Mutating a nanobody against small ribosomal subunit protein bS6

The starting design was a nanobody that lay across the β-strands of its target, small ribosomal subunit protein bS6, using all three CDR loops and part of its framework. All structures and binding effects described here were predicted, not measured.

Target: MTKYEIMFILSTHLTDEEKKESVAKVEDILAKAGAQEISTEIMGERKLAYPIKKKENGYYVLTNFVIDGTKLIDVETKLNITESLLKYMIVKNEK

Starting design: EVQLVESGGGLVQAGGSLRLSCVASGIDIEDDFMAWYRQPPGNERDWVATILDDVTMYADSVKGRFTVSRDNAKNTLYLQMNSLEPEDTATYYCWDDDDGIWGQGTLVTVSS

Folding the sequences together gives this model.
């Protein structure tokens, strides 16, 4: 079992309720793959700081979890079909 | 063509500092998850730091010592490495998550 972090971005067009549902969906995907110690930090809406290529904001969420790394493909497969997620990145946090 | 070119590596004594650069071409790094990884001699690549917009994440082993940043006008990703330790010795790679592209790497050697 290894510590991982996922940063994921939701559309700011979602309602507060839809954002909560999306976070719960990600946590459920992790839990169903056997993840433990799931802990979510809402980082909030972020605007691009660089005005030349200004982009619309995203709603950023960070979730820490511990999982058997062989299960990550299953997690990613389900995340890739989750329509409320604009982007995500999973990183292994060892050392 | 998408290319990532790392530079800034070298030999430094323990306790020292280095700043690595990764110049990107063929993509705008502003829109992508960009990351630093490192590969110690004879070992696998380990994640070091990630940045998207102004949100950063760090491996526990480098928190408080390393800072990832970017200059979107220069399309360049930076890694400021402070308080270097011999365990930080590795080839450091820039990574673009959206395209799945690595740079060629830049060697950092930290002597005791």
């Amino acid at each position: 079992m290894t510590k991982y972090e996922i940063m994921f971005i939701l559309s700011t067009h979602l309602t507060d309720e839809e954002k909560k549902e999306s976070v719960a969906k990600v946590e459920d995907i992790l839990a169903k793959a056997g993840a433990q110690e799931i802990s979510t930090e809402i980082m909030g809406e972020r605007k691009l700081a660089y005005p030349i290529k200004k982009k619309e904001n995203g709603y950023y969420v960070l979730t820490n979890f511990v999982i058997d790394g062989t299960k990550l493909i299953d997690v990613e497969t389900k995340l890739n079909i989750t329509e409320s997620l604009l982007k995500y990145m999973i990183v292994k946090n060892e050392k | 063509e998408v290319q990532l070119v790392e530079s800034g590596g070298g030999l430094v004594q323990a306790g020292g500092s280095l700043r690595l650069s990764c110049v990107a071409s063929g993509i705008d790094i502003e829109d992508d998850f960009m990351a630093w990884y490192r590969q110690p001699p004879g070992n696998e690549r380990d994640w070091v730091a990630t940045i998207l917009d102004d949100v950063t994440m760090y491996a526990d082993s480098v928190k408080g010592r390393f800072t990832v940043s970017r200059d979107n006008a220069k399309n360049t990703l930076y890694l400021q490495m402070n308080s270097l330790e011999p365990e930080d010795t590795a080839t450091y790679y820039c990574w673009d998550d959206d395209d799945g592209i690595w740079g060629q790497g830049t060697l950092v050697t930290v002597s005791s």

Residues are numbered sequentially along each chain, not by an antibody scheme. In the binder's CDR1, F33 rested on target M7, K87, Y88 and M89, while D31 and D32 formed salt bridges with target K55 and K87. CDR2 spread L52, V55 and M57 over a patch including target M7, I9 and Y60. In CDR3, D97 touched target M89 and D98 paired with target K87. Framework W47 lay against target V91 and N93.

Each trial mutated the template, meaning the best binder so far.

1. The variant with V to P at position 55 had much lower predicted affinity than the template. Valine had nestled among target M7, M43, R46 and Y60, whereas the variant could not be placed reliably. Proline restricts the backbone and lacks an amide hydrogen, so it may have distorted CDR2.

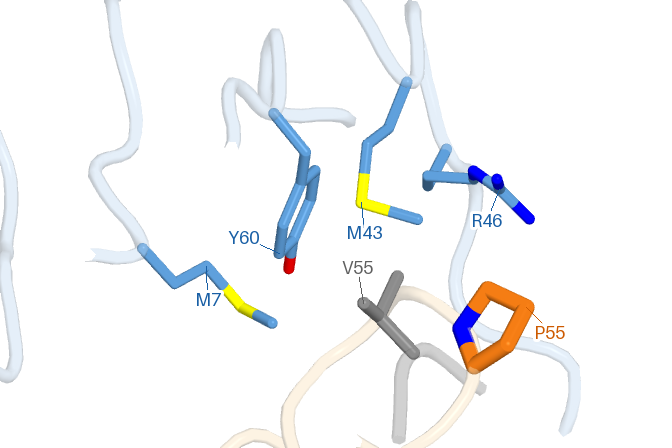
V to P at position 55, overlaid on the template's pose, with the old side chain gray, the new one orange and target M7, M43, R46 and Y60 blue. Throughout, dashed lines are the polar contacts of just the one model drawn; some don't hold up in repeat predictions, and the text doesn't count them.

2. Relative to the template, D to S at position 31 and D to N at position 54 made the modelled interaction weaker. The aspartates had formed salt bridges with target K55 and R46. Losing those charges may have mattered, but no dependable pose emerged to show it.

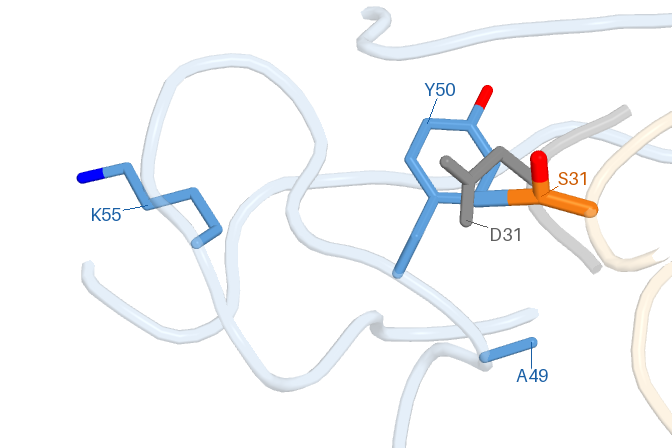
D to S at position 31, near target A49, Y50 and K55.

3. Together, D to N at position 31, T to S at position 50 and L to F at position 52 were a large predicted setback. The original residues had touched target K55 and K87, M89, and I9 and Y60, respectively. The bulkier phenylalanine may have crowded its site, though the pose was uncertain and any of the three could have contributed.

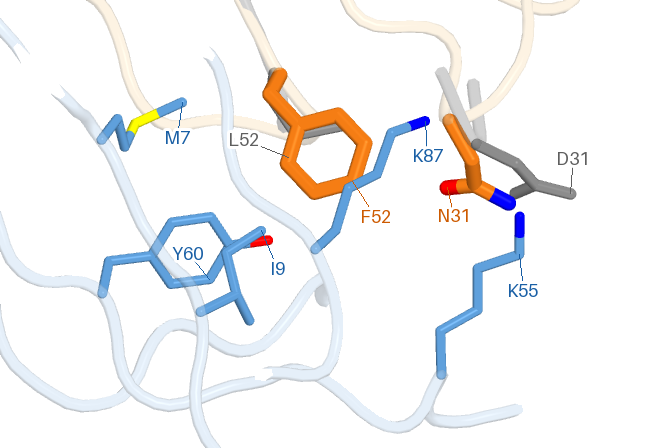
L to F at position 52 and D to N at position 31, with target I9, K55, Y60 and K87.

4. With D to N at position 97, the predicted grip on the target tightened greatly. Asparagine kept the contact with target M89 and added a hydrogen bond to the backbone of target Y88. Its amide can donate a hydrogen bond, as charged aspartate cannot, which probably explained the gain despite some lost CDR2 packing. This variant became the template.

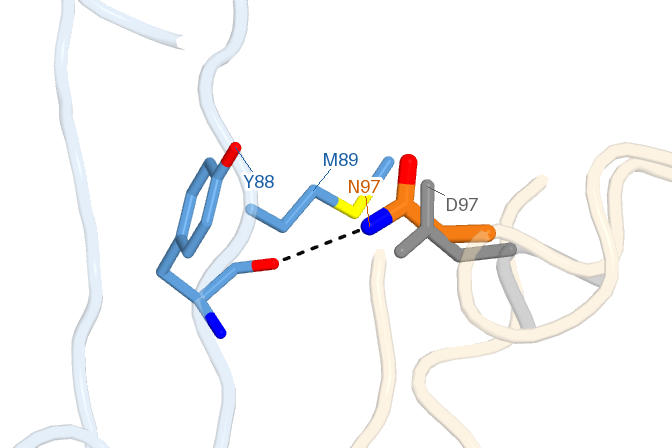
D to N at position 97, beside target Y88 and M89.

5. Combining D to T at position 31, D to Y at position 53 and D to S at position 98 gave much lower computed affinity. In the template, D31 and D98 had engaged target K87, and D53 had engaged target K55 and Y60. No convincing pose remained, perhaps because two salt bridges went at once.

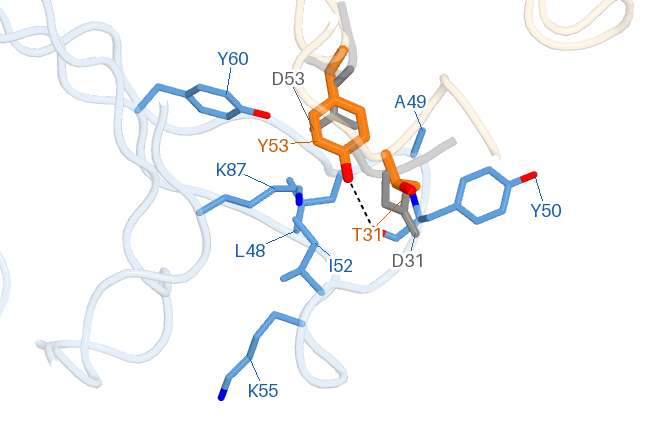
D to Y at position 53 and D to T at position 31, with target K55, Y60 and K87.

6. D to P at position 53 made the predicted interaction far weaker. Proline could replace neither the salt bridge to target K55 nor the hydrogen bond to target Y60, and it may also have bent the loop. The binder's placement became uncertain.

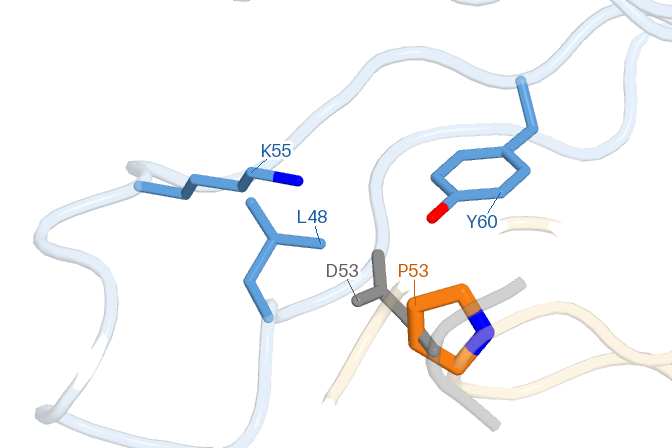
D to P at position 53, near target L48, K55 and Y60.

7. F to I at position 33 was a large setback in the prediction. Isoleucine still touched target M7, K87, Y88 and M89 but no longer reached I9. A smaller, branched side chain probably filled this hydrophobic site less well than a flat ring.

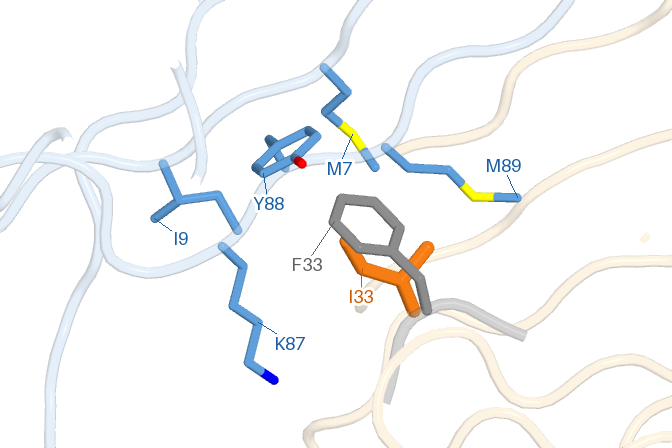
F to I at position 33, among target M7, I9, K87, Y88 and M89.

8. With L to V at position 52 and V to I at position 55, the modelled grip tightened. V52 gave up target I9 and K87 but kept Y60, while I55 reached target M43 and R46 as well as M7 and Y60. Fuller packing at position 55 may have helped, although neither mutation was tested alone. Both were carried forward.

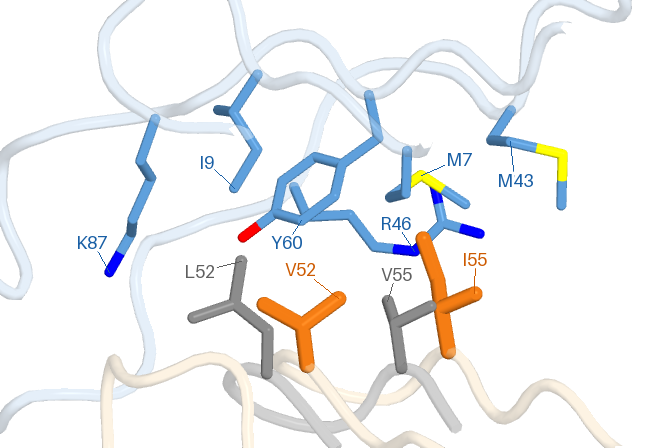
V to I at position 55 and L to V at position 52, with target M7, I9, M43, R46 and Y60.

9. The variant with F to N at position 33 had far lower predicted affinity. The ring had covered target M7, I9, K87, Y88 and M89, and without it no reliable pose was found. A small polar amide presumably suited this greasy surface poorly.

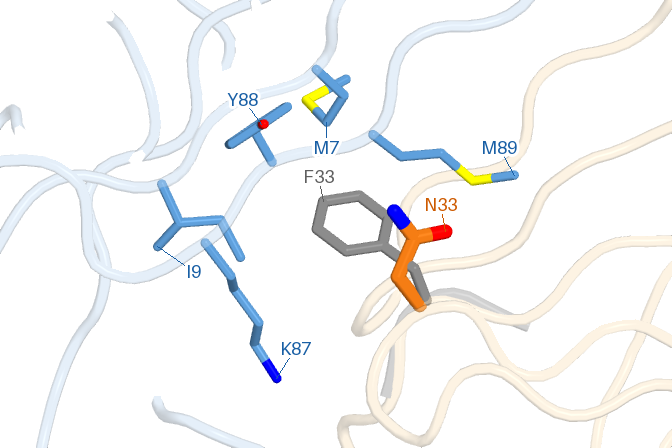
F to N at position 33, overlaid on the template's pose, with target M7, I9, K87, Y88 and M89.

10. D to S at position 28, D to W at position 32 and V to Y at position 52 made the computed interaction much weaker. D28 had touched target Y50, D32 had grazed target K87, and V52 had leaned on target Y60. Two large aromatics may have overfilled the interface, but the pose was too uncertain to tell.

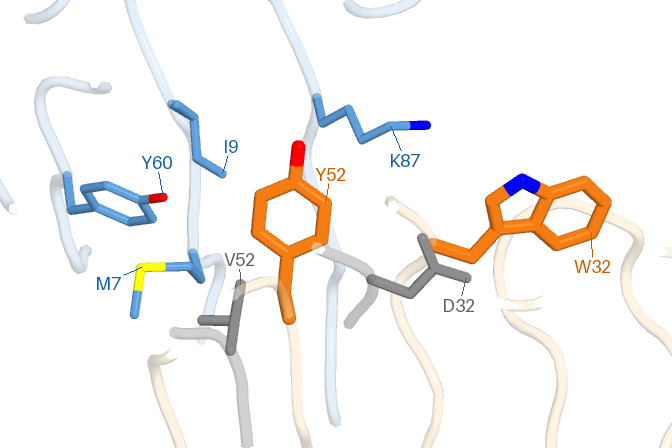
V to Y at position 52 and D to W at position 32, with target M7, I9, Y60 and K87.

11. I to G at position 55 amounted to a major predicted setback. Glycine had no side chain to fill the space among target M7, M43, R46 and Y60, and it probably made the loop floppier. The variant had no well-defined placement.

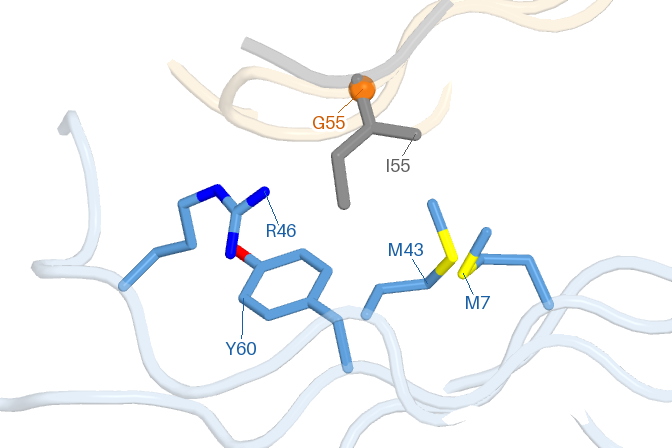
I to G at position 55, overlaid on the template's pose, with target M7, M43, R46 and Y60.

12. With D to I at position 28, F to I at position 33 and M to R at position 57, the predicted grip loosened sharply. I28 lost target Y50 and I33 lost target M7 and I9, although R57 formed a salt bridge with target E5. Given trial 7, the missing ring was a likely contributor.

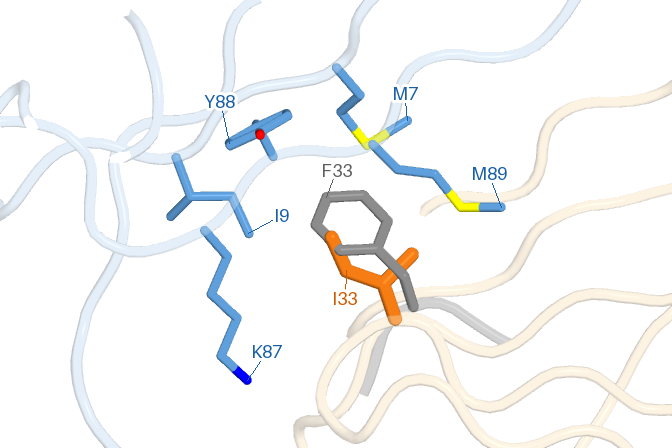
F to I at position 33, beside target M7, I9, K87, Y88 and M89.

13. The variant with D to N at position 31, F to Y at position 33 and D to I at position 53 had much lower modelled affinity. The binder shifted: N31 lost the hydrogen bonds to target A49, Y50 and K87, Y33 retained only target M89, and I53 added target L48. Tyrosine's hydroxyl may have been hard to bury, though its effect was not isolated.

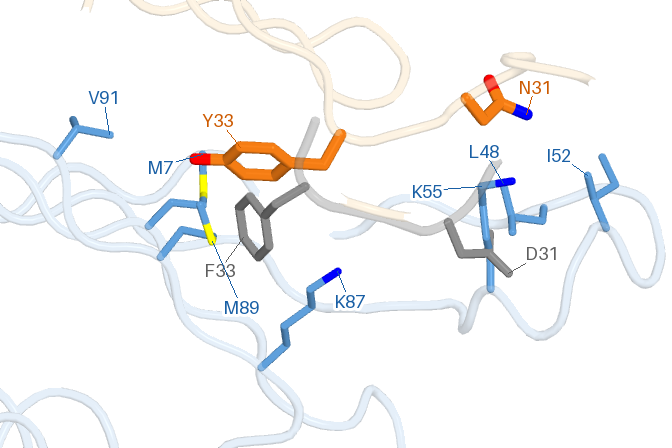
F to Y at position 33 and D to N at position 31, with target M7, K55, K87 and M89.

14. Relative to the template, E to Y at position 30, D to E at position 32 and D to N at position 54 weakened the predicted interaction. Y30 traded target A49 for K53 and K55, and E32 still only brushed target K87. N54 lost the salt bridge to target R46, a plausible cause because trial 2 shared this mutation.

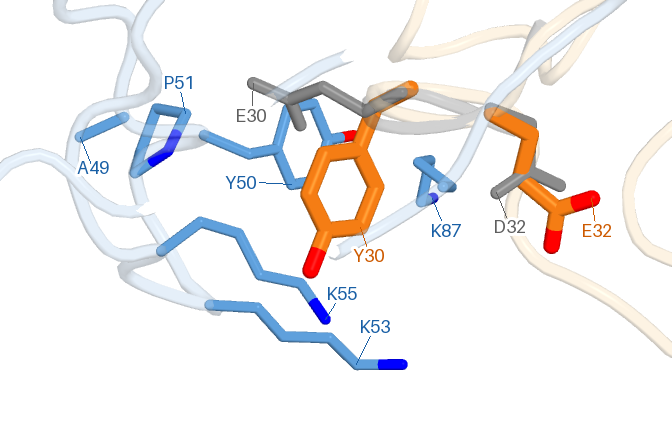
E to Y at position 30 and D to E at position 32, with target A49, K53, K55 and K87.

15. F to M at position 33 was a computed setback. Methionine kept target M7, K87, Y88 and M89 but missed I9. Its flexible hydrophobic chain apparently replaced the ring only in part.

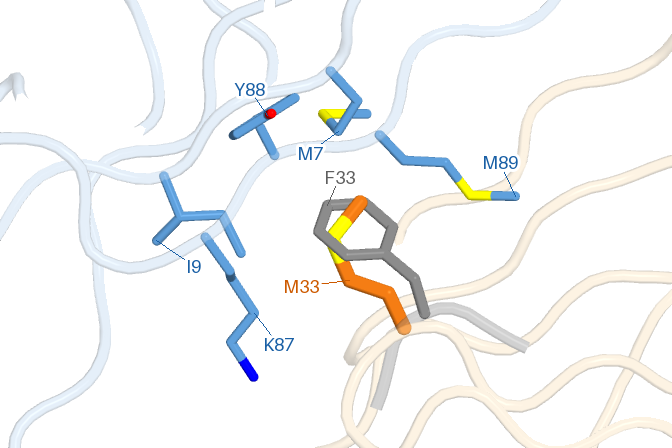
F to M at position 33, among target M7, I9, K87, Y88 and M89.

16. With N to L at position 97, the modelled grip loosened greatly. Leucine still lay against target M89 but could not hydrogen-bond to the backbone of target Y88. Together with trial 4, this suggested that the amide mattered more than bulk or mere removal of charge.

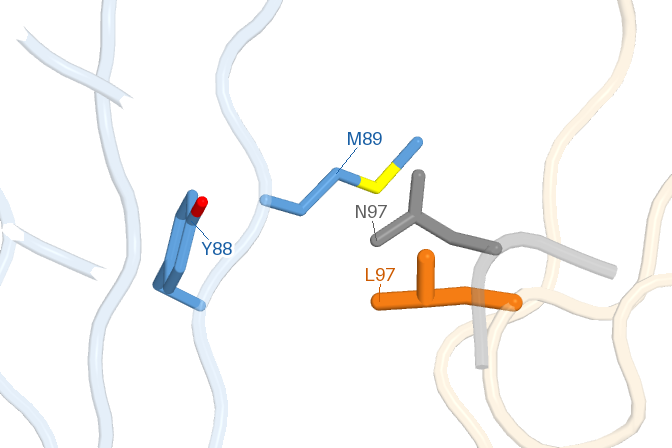
N to L at position 97, beside target Y88 and M89.

17. The variant with D to N at position 31 had a predicted affinity similar to the template's. N31 kept hydrogen bonds to target A49 and K87 but lost the one to Y50. A negative charge here therefore seemed dispensable. The template stayed unchanged.

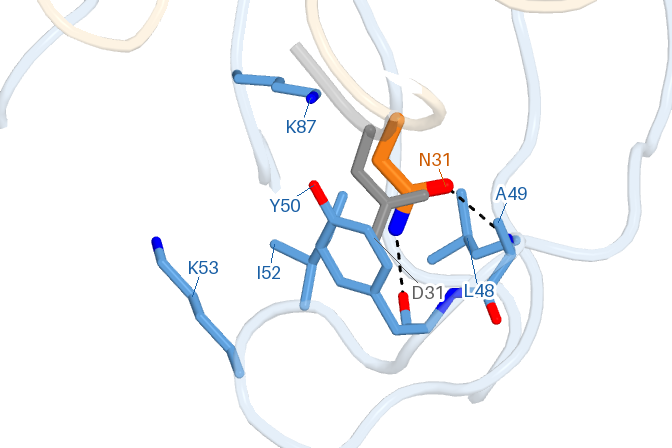
D to N at position 31, near target L48, A49, Y50 and K87.

18. E to F at position 30, D to F at position 31 and F to M at position 33 made the predicted interaction weaker. F30 found no lasting contact, F31 touched target L48 and A49 without hydrogen-bonding to that loop, and M33 again missed target I9. Trial 15 suggested that the methionine could have accounted for the decline.

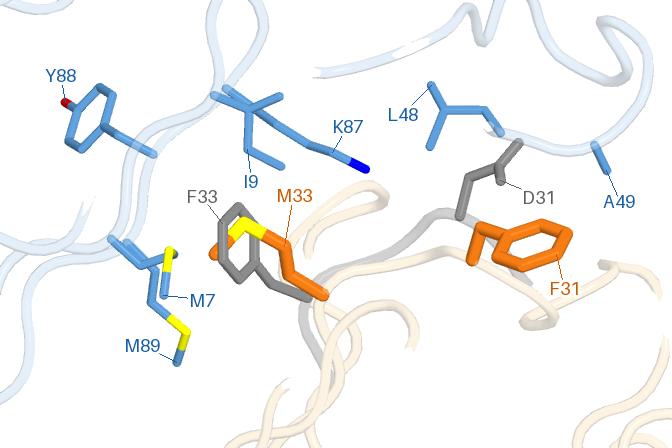
F to M at position 33 and D to F at position 31, with target M7, I9, L48, A49 and M89.

19. With E to V at position 30, D to L at position 31 and D to Q at position 53, the prediction improved. V30 lost contact with target A49. L31 lay against target L48 and K55 and kept its backbone hydrogen bond to target K87, while Q53 added a hydrogen bond to target Y60. Either the leucine's packing or the glutamine's bond may have helped. All three mutations were kept.

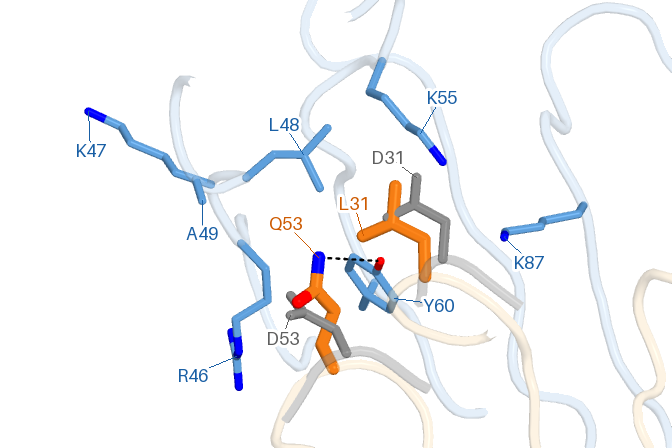
D to L at position 31 and D to Q at position 53, with target R46, L48, K55, Y60 and K87.

The best design overall came from trial 19 and was predicted to bind far better than the start, with a confidently modelled interface. It carried N97 from trial 4, V52 and I55 from trial 8, and V30, L31 and Q53.

Final design: EVQLVESGGGLVQAGGSLRLSCVASGIDIVLDFMAWYRQPPGNERDWVATIVQDITMYADSVKGRFTVSRDNAKNTLYLQMNSLEPEDTATYYCWDNDDGIWGQGTLVTVSS

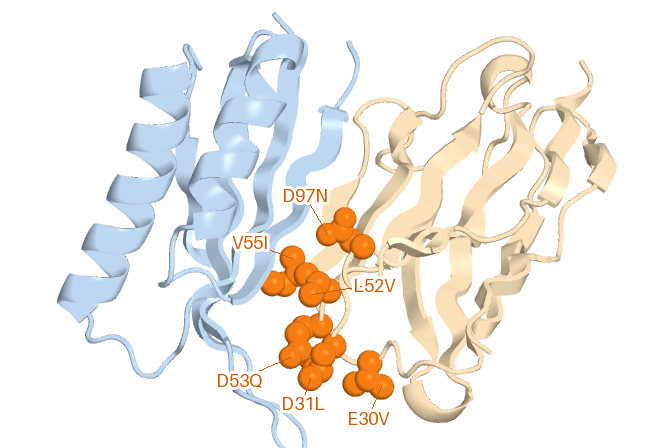
The final complex, with the target pale blue, the binder pale orange and side chains that differ from the start as orange spheres.

The predictions favored a binder anchored at three positions: phenylalanine at 33 over target M7, I9 and M89, a branched hydrophobic residue at 55 between target M7 and Y60, and asparagine at 97 bonded to the backbone of target Y88. Around these, the best design kept aspartates at 54 and 98 opposite target R46 and K87. Combined mutations gave more tentative support to a compact residue at 52 and a hydrogen-bonding one at 53, while position 31 needed no charge. The predictions disfavored every tested replacement of binder F33, proline at 53 or 55, glycine at 55, and aspartate or leucine at 97. Aromatics at 52 and loss of the charge at 54 also looked unfavorable, though they were tried only alongside other mutations.